# Designing a minibinder against a Variovorax phage tail protein

Target, a phage tail protein from Variovorax: MTSEIKTGVTYTTEVVAPDGSVSQCSVEHNLVPIEGLNHMAAGTFKNGAQVGTWYIAPFEGDYTPTPDDKAATIAAAAQESTAYSAAARLEFVEGAVNNGAVDNSANKAEFVFNAPKVIRGVFLVSASPKGANTGTLISVVRFASQKTVDAGSTLRVVAGFAFASV

Starting minibinder: GITPDDLYEWMEEFIEDLENDPELRAFFYEFQGNPKAFFKEIRKKFPDESIYKAIGGMMIQLMIAGDEEEMKEFMKEAEELLKEAQ

Here is the predicted structure of the unmutated complex.
């Protein structure tokens, strides 16, 4: 019963030090909040709004995701981290669709931090600006163990969707 | 047979139940990502969820964690279950 892990329900994360060494690797199951469930249903079956680009954002707060989490609230509630060098949240760069699933493993999200931080999770939203409270929240995860980054360290994130048009 | 409008309706009704029923919500999220176990257990533990709503919930689980083969297999199973309910 262990031949494959479905990427659409997990985040795979790790910390890469400036010297290239890798640590703090983990895989966690995401939570798809009700806002995300509604988006998926409408987009698949009722010609609901399509999202052209999804973005990944890290958070620092001691925050437990809930089904009621929304794009309107998550950045403030989870204390989104802005301490990385990119100007905006990082794009989820979709690879090829494989058996109804897609992930960003071919072009991972890499947050290069510019200050020491403790990162406790990530979320996936449709709005690009750091701190934005617009768009749709499709996925959120809290790491089982927090990640510690120093200035110059990279938090590397792979996320996936099992969602594909039926 | 089952139409896309049917599936959307059943999914919407199931999501509405998630919004209004804390026990169903806890159950759904406990089984998020495990479609087969979700469908088997919802039929046993939540008899107030109609077969239609259970199918809606299973569609959501498959959209989160399923693949094309699992989706096709389930749609065949759903068609058979609904014929038996006739």
């Amino acid at each position: 019963m262990t031949s494959e892990i479905k990427t659409g329900v997990t985040y795979t994360t790790e910390v890469v030090a400036p010297d290239g060494s890798v640590s703090q690797c983990s895989v966690e199951h995401n939570l798809v909040p009700i806002e995300g469930l509604n988006h998926m249903a409408a987009g698949t079956f009722k010609n609901g709004a399509q999202v052209g680009t999804w973005y990944i954002a890290p958070f620092e707060g001691d925050y437990t995701p809930t089904p009621d989490d929304k794009a309107a609230t998550i950045a403030a509630a989870a204390q989104e981290s802005t301490a990385y060098s990119a100007a905006a949240r990082l794009e989820f760069v979709e690879g090829a669709v494989n058996n109804g699933a897609v992930d960003n493993s071919a072009n991972k999200a890499e947050f290069v931090f510019n200050a020491p931080k403790v990162i406790r999770g990530v979320f996936l939203v449709s709005a690009s600006p750091k701190g934005a409270n617009t768009g749709t929240l499709i996925s959120v995860v809290r790491f089982a163990s927090q990640k510690t980054v120093d200035a110059g360290s990279t938090l590397r994130v792979v996320a996936g969707f099992a969602f594909a048009s039926v | 047979g089952i139409t896309p409008d049917d599936l959307y309706e059943w999914m919407e009704e199931f999501i509405e139940d998630l919004e209004n029923d804390p026990e169903l919500r806890a159950f759904f999220y406990e089984f998020q990502g495990n479609p087969k176990a979700f469908f088997k257990e919802i039929r046993k533990k939540f008899p107030d969820e109609s077969i239609y709503k259970a199918i809606g919930g299973m569609m959501i689980q498959l959209m989160i964690a399923g693949d094309e083969e699992e989706m096709k297999e389930f749609m065949k199973e759903a068609e058979e279950l609904l014929k038996e309910a006739q």

All structures and binding effects described here come from computation, and none has been measured.

## Design 1: E12G and R25N

Binder Glu12, in helix 1, makes no steady contact with the target. Arg25, in helix 2, rests against target Pro67 and forms a salt bridge with target Asp68. Predicted affinity for the E12G/R25N variant falls sharply below that of the starting sequence, which remains the working design.

Asn25 still reaches Pro67, but this short, neutral side chain loses the salt bridge. Gly12 makes no steady contact and may loosen its helix, so either substitution could be responsible.

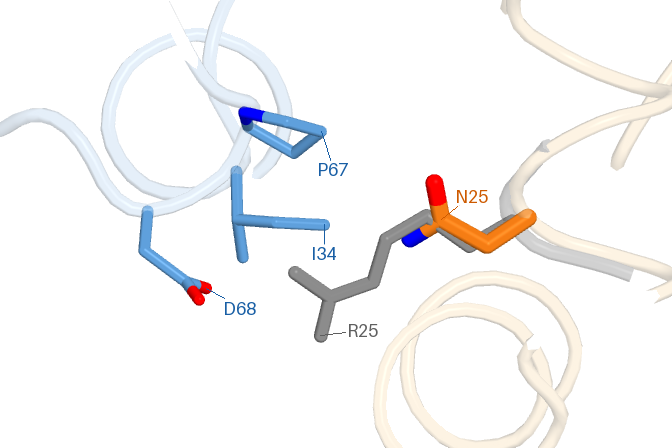
R25N near target Ile34, Pro67 and Asp68, with the old side chain in gray, the new one in orange and target residues in blue. These views use one predicted model apiece and draw its polar contacts as dashes; only those that persist from model to model count as bonds in the text.

## Design 2: I64V and E68P

Binder Ile64, in helix 4, packs against target Val32 and Met40, while Glu68, in helix 5, only grazes target Asn99 and Gly100. This variant is predicted to bind less tightly than the working design and is set aside.

Val64 keeps only the Val32 contact. Pro68 settles against Asn99 and Gly100, but binder Asp67 loses its salt bridge to target Lys6 and its packing on Asn99, and binder Gln32 loses a hydrogen bond to target Asn30. The rigid proline may distort the neighboring loop, although its effect is not isolated.

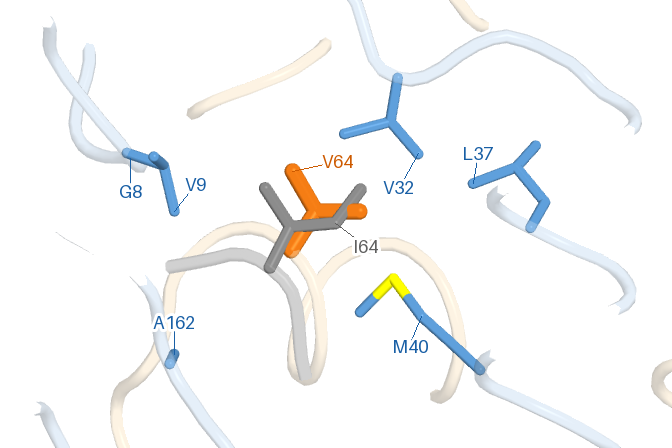
I64V with target residues including Val32, Leu37 and Met40.

## Design 3: R25W and Q32T

Binder Arg25 pairs with target Asp68. Gln32, in a binder loop, hydrogen-bonds to target Asn30 and to the backbone of Asn30 and Val32, and also packs against Val32. The substitutions give a much worse binder in the prediction.

Trp25 touches target Leu31 and Pro67 but cannot form a salt bridge. Thr32 holds no steady contact, probably because it lacks glutamine's reach, and binder Phe28 parts from target Leu37. The added aromatic packing appears unable to offset these losses.

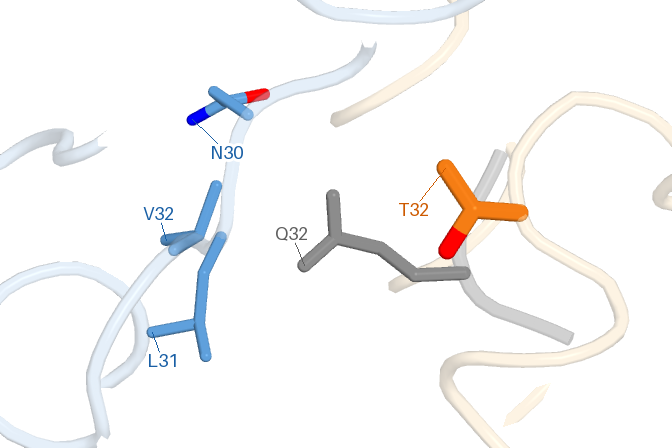
Q32T beside target Asn30, Leu31 and Val32.

## Design 4: I15Y and D67N

Binder Ile15, in helix 1, lies against target Leu37 and Asn38. The binder's loop residue Asp67 forms a salt bridge with target Lys6 and both touches and hydrogen-bonds to target Asn99. The predicted effect is a large reduction in binding.

The variant cannot be placed reliably on the target, so its contacts are unknown. Tyrosine may crowd the target's helical surface, and asparagine removes the charge that pairs with Lys6.

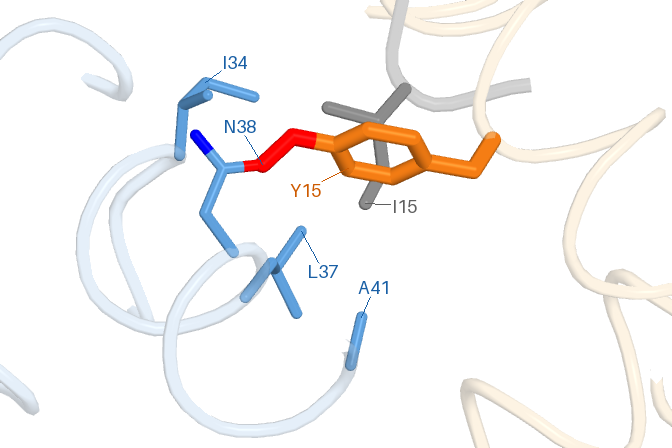
I15Y among target Ile34, Leu37, Asn38 and Ala41.

## Design 5: I15S and G66D

Binder Ile15 covers target Leu37 and Asn38, whereas Gly66, in the loop after helix 4, only brushes target Lys6 and Ala162. Predicted affinity for this variant drops steeply.

Ser15 hydrogen-bonds to Asn38 but gives up the packing on Leu37. Asp66 meets Ala162, while binder Asp67 no longer packs against target Asn99. A hydrogen bond is probably poor compensation for hydrophobic burial, though replacing a flexible glycine may also strain the loop.

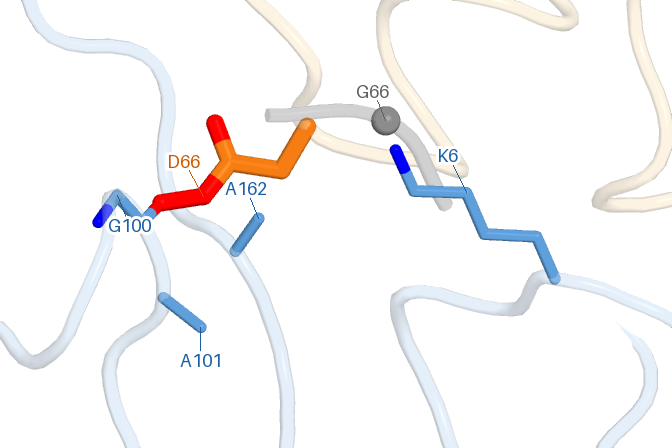
G66D near target Lys6, Gly100, Ala101 and Ala162.

## Design 6: Q32F and I64R

Binder Gln32 hydrogen-bonds to the target loop at Asn30 and Val32, and binder Ile64 touches target Val32 and Met40. The variant is expected to bind far less tightly than the working design.

No dependable bound structure emerges. Phenylalanine cannot make glutamine's side-chain hydrogen bonds, and arginine brings a charge to a nonpolar patch. Either mismatch could explain the result.

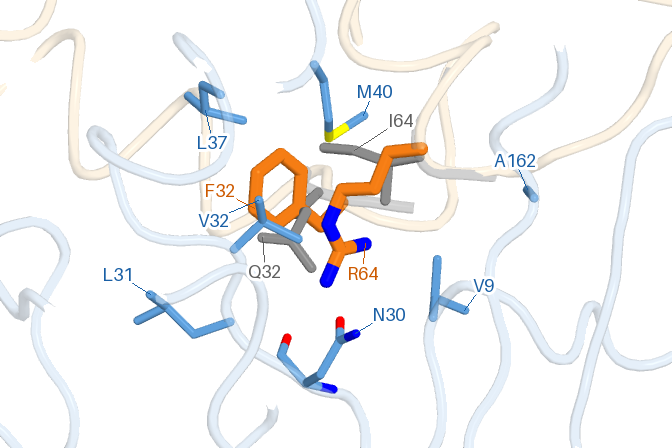
Q32F and I64R overlaid on the earlier design's pose, near target Asn30, Val32, Leu37 and Met40.

## Design 7: F28L and E70F

Binder Phe28, in helix 2, contacts target Leu37, and Glu70, in helix 5, forms a salt bridge with target Lys6. Together, F28L and E70F make a much weaker predicted binder.

Its position on the target is uncertain. The smaller leucine may leave a gap beside Leu37, while phenylalanine at position 70 offers Lys6 no complementary charge.

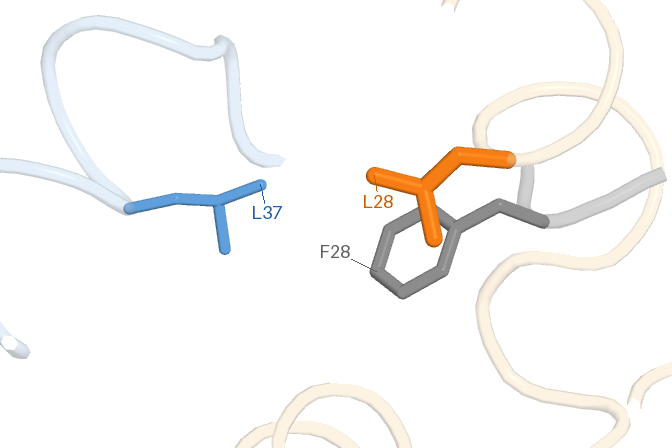
F28L beside target Leu37.

## Design 8: Y29K and A65G

Binder Tyr29, in helix 2, packs against target Leu31, Val32 and Pro67 and hydrogen-bonds to the Val32 backbone. Ala65, in helix 4, lies at the fringe of target Lys6, Val9 and Ala162. The prediction is that the pair greatly reduces binding.

The modelled complex is too uncertain to interpret. Lysine is probably a poor replacement for a ring that combines broad packing with a hydrogen bond, and glycine may destabilize the end of helix 4.

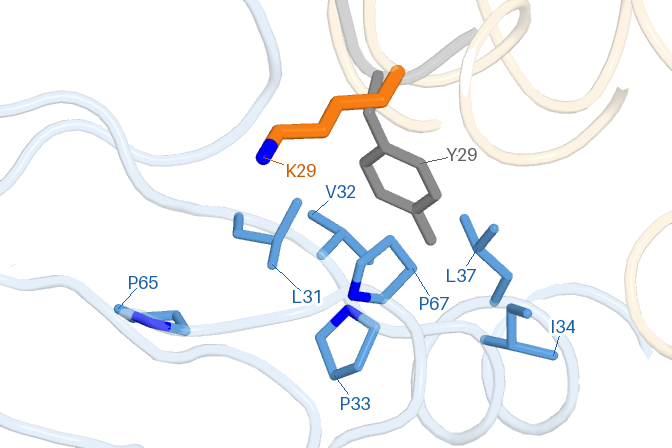
Y29K with target residues including Leu31, Val32 and Pro67.

## Design 9: Y8F and I60R

Binder Tyr8, in helix 1, spans target Ala41, Ala42, Phe45 and Lys46. Ile60, in helix 4, touches target Leu37. Predicted affinity for the Y8F/I60R variant goes down substantially.

There is no trustworthy pose to inspect. Y8F removes only a hydroxyl group, so placing a charged arginine against Leu37 seems the likelier cause, but the two are not tested separately.

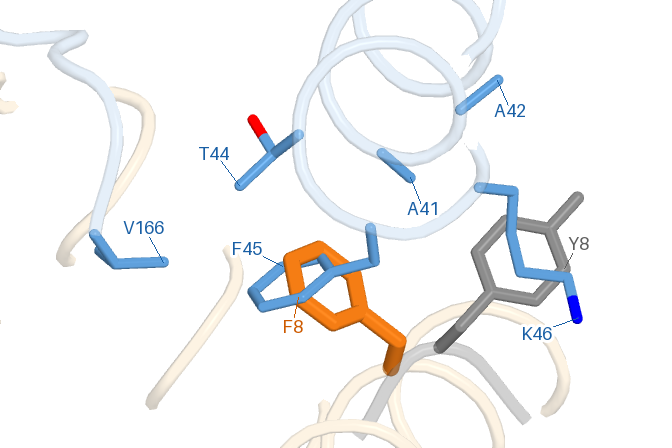
Y8F overlaid on the earlier design's pose, near target Ala41, Ala42, Phe45 and Lys46.

## Design 10: Y8W and R25G

Binder Tyr8 lies across target Ala41, Ala42, Phe45 and Lys46, and binder Arg25 engages target Pro67 and Asp68. This variant is predicted to bind much more weakly than the working design.

Again the binding geometry is unresolved. Tryptophan may be too large for the site, while glycine removes the salt-bridging side chain and tends to weaken helices.

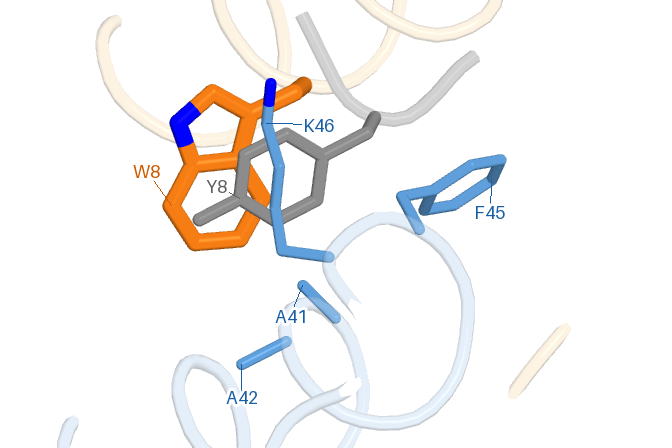
Y8W near target Ala41, Ala42, Phe45 and Lys46.

## Design 11: I60L and E68K

Binder Ile60 rests on target Leu37, and binder Glu68 makes only glancing contact with target Asn99 and Gly100. The result is a better predicted binder, and it becomes the working design.

Leu60 keeps the Leu37 contact, while binder Met63 gains target Phe45 and Ile64 gains Leu37. Lys68 packs against Asn99, taking over from binder Asp67, and the backbones of Lys68 and binder Glu69 now hydrogen-bond to Asn99. The gain may reflect better seating of both helix 4 and the start of helix 5, and cannot be assigned to one substitution.

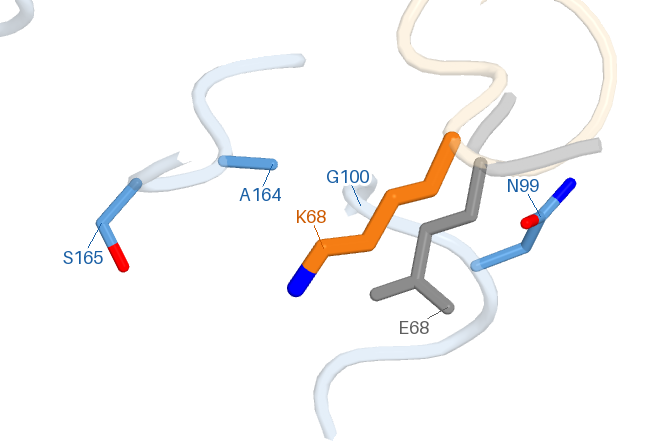
E68K near target Asn99, Gly100, Ala164 and Ser165.

## Design 12: M63L and I64V

In helix 4, binder Met63 contacts target Met40, Thr44 and Phe45, and Ile64 contacts target Val32 and Leu37. The pair is predicted to enhance binding and is carried forward into the working design.

Leu63 retains all of methionine's partners and adds target Phe163. Val64 touches only Val32, and binder Met59 now reaches Phe45. Branched leucine may fill this hydrophobic hollow more snugly. I64V also appears in Design 2, with the opposite outcome, so its accompanying substitutions seem to matter.

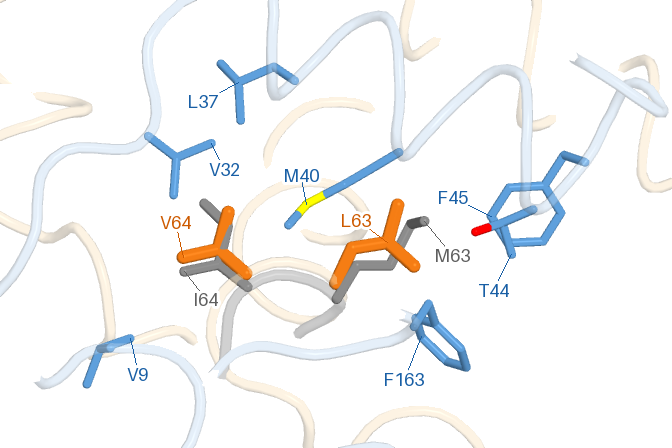
M63L and I64V among target residues including Val32, Met40, Thr44, Phe45 and Phe163.

## Design 13: R25L and F28L

Binder Arg25 meets target Pro67 and Asp68, and one helical turn away Phe28 meets target Leu37. Predicted affinity for the double leucine variant falls markedly.

No reliable pose is found. Every replacement of Arg25 so far removes its charge and accompanies a large predicted loss, which suggests that the salt bridge matters. F28L, however, is also present in the much weaker prediction for Design 7.

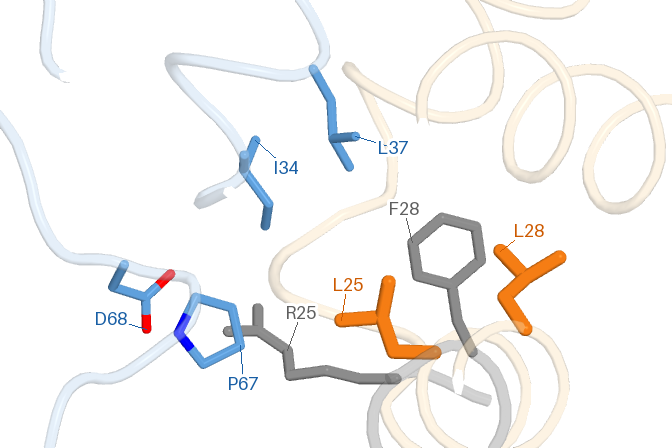
R25L and F28L overlaid on the earlier design's pose, near target Ile34, Leu37, Pro67 and Asp68.

## Design 14: Q32Y and G33W

Binder Gln32 hydrogen-bonds to target Asn30 and Val32 and packs against target Leu31 and Val32. Its loop neighbor Gly33 just skims target Val9. The variant is computed to bind far less tightly than the working design.

Tyr32 keeps its interactions with Val32 but loses those with Asn30 and Leu31. Trp33 gains target Gly8, Val9 and His29. Elsewhere, binder Tyr29 loses its packing on Val32 and binder Asp67 its hydrogen bond to target Asn99, suggesting that the two rings displace established interactions.

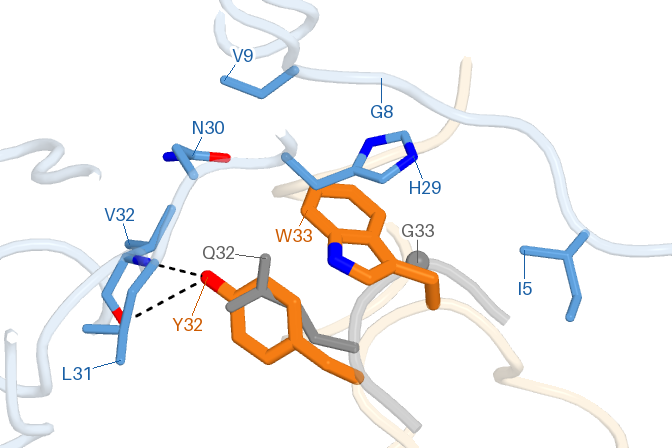
Q32Y and G33W near target Gly8, Val9, His29, Asn30 and Val32.

## Design 15: D5E and K68L

Binder Asp5, in helix 1, forms a salt bridge with target Lys46. Binder Lys68 packs against target Asn99 and hydrogen-bonds to it through the backbone. These substitutions leave predicted binding about the same, and the working design is retained.

Glu5 scarcely reaches Lys46, whereas Leu68 preserves the Asn99 interactions. Unless the effects cancel, the Lys46 salt bridge contributes little and position 68 needs no positive charge. Leucine, unlike proline, retains a backbone NH for hydrogen bonding.

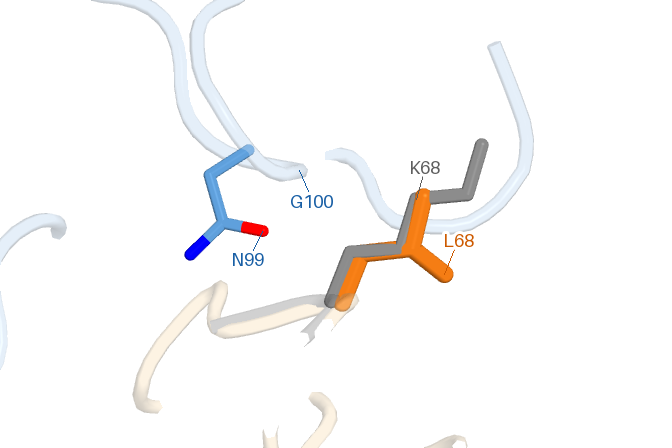
K68L beside target Asn99 and Gly100.

## Design 16: L60F and D67E

Binder Leu60 contacts target Leu37. Binder Asp67 packs against target Lys6, forms a salt bridge with it and hydrogen-bonds to target Asn99. The predicted effect is a severe loss of binding.

The variant has no convincing placement on the target. Both substitutions conserve chemical character but add size, so the ring may crowd Leu37, or the longer acid may misalign with Lys6 and Asn99.

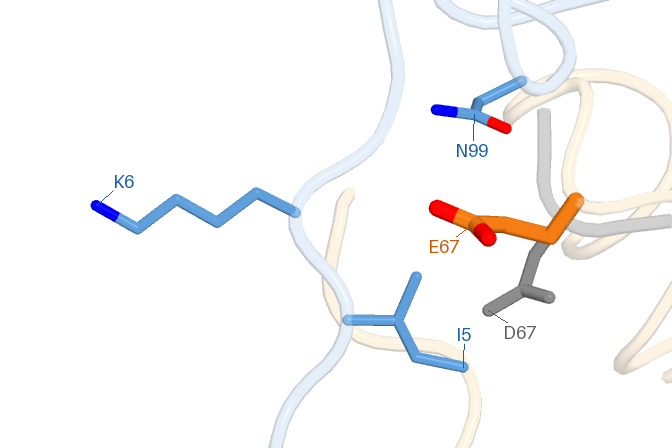
D67E near target Ile5, Lys6 and Asn99.

## Design 17: M11W and E69Y

Binder Met11, in helix 1, packs against target Ala41 and Phe45. Glu69, in helix 5, hydrogen-bonds through its backbone to target Asn99. Predicted affinity for this variant declines sharply, so it is not kept.

Trp11 trades Phe45 for target Ala42, and Tyr69 has no steady contact. Binder Tyr8 and Met71 pick up Phe45, but Leu63 loses it, and binder Asp67 loses its bonds to target Lys6 and Asn99. The added bulk may shift the binder across the interface.

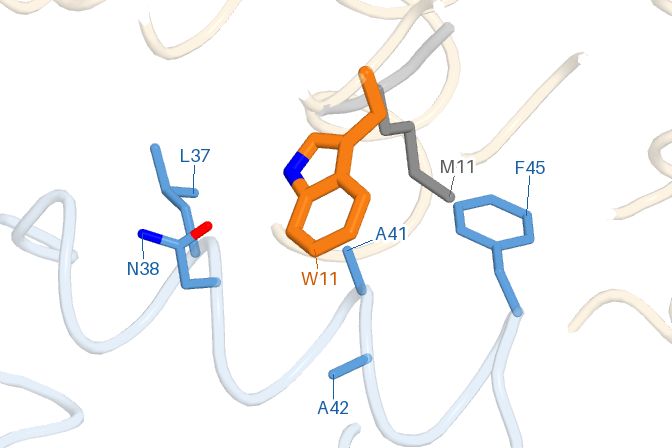
M11W among target Leu37, Asn38, Ala41, Ala42 and Phe45.

## What the predictions favor

The best sequence is Design 12, which carries I60L, M63L, V64 in place of Ile64, and E68K. It has a confidently modelled interface and is predicted to bind far better than the starting design.

Final minibinder: GITPDDLYEWMEEFIEDLENDPELRAFFYEFQGNPKAFFKEIRKKFPDESIYKAIGGMMLQLLVAGDKEEMKEFMKEAEELLKEAQ

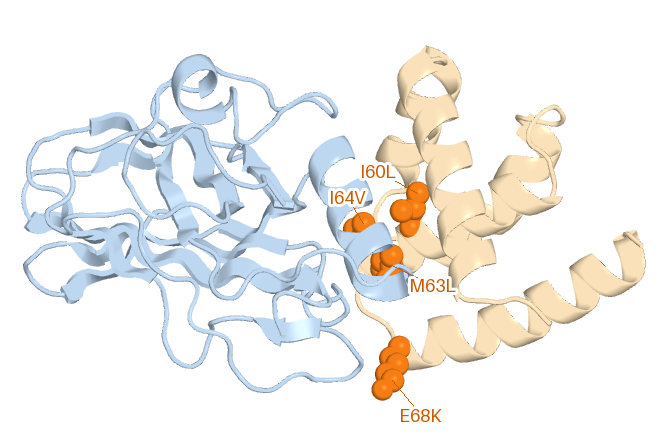
The final complex, with the target in pale blue, the binder in pale orange and side chains that differ from the start as orange spheres.

Because substitutions are always paired, preferences at single positions remain inferences. The predictions favor close hydrophobic packing on the target's helical surface around Leu37, Met40, Ala41 and Phe45. The binder supplies this through Leu7, Tyr8, Met11, Ile15, Phe28 and Met59, with leucines at positions 60 and 63, while Val64 covers neighboring target Val32.

Around that core, the predictions favor well-matched polar groups. Binder Tyr29 and Gln32 hydrogen-bond to the target loop from Asn30 to Val32, Arg25 pairs with target Asp68, and Asp67 and Glu70 pair with target Lys6. The binder backbone at positions 68 and 69 engages target Asn99, with either lysine or leucine tolerated at 68.

The predictions disfavor charges in the hydrophobic core, larger rings at binder positions 8, 11, 15, 32, 33 and 60, glycine substitutions within helices, proline at 68, and replacement of Arg25, Gln32 or Asp67.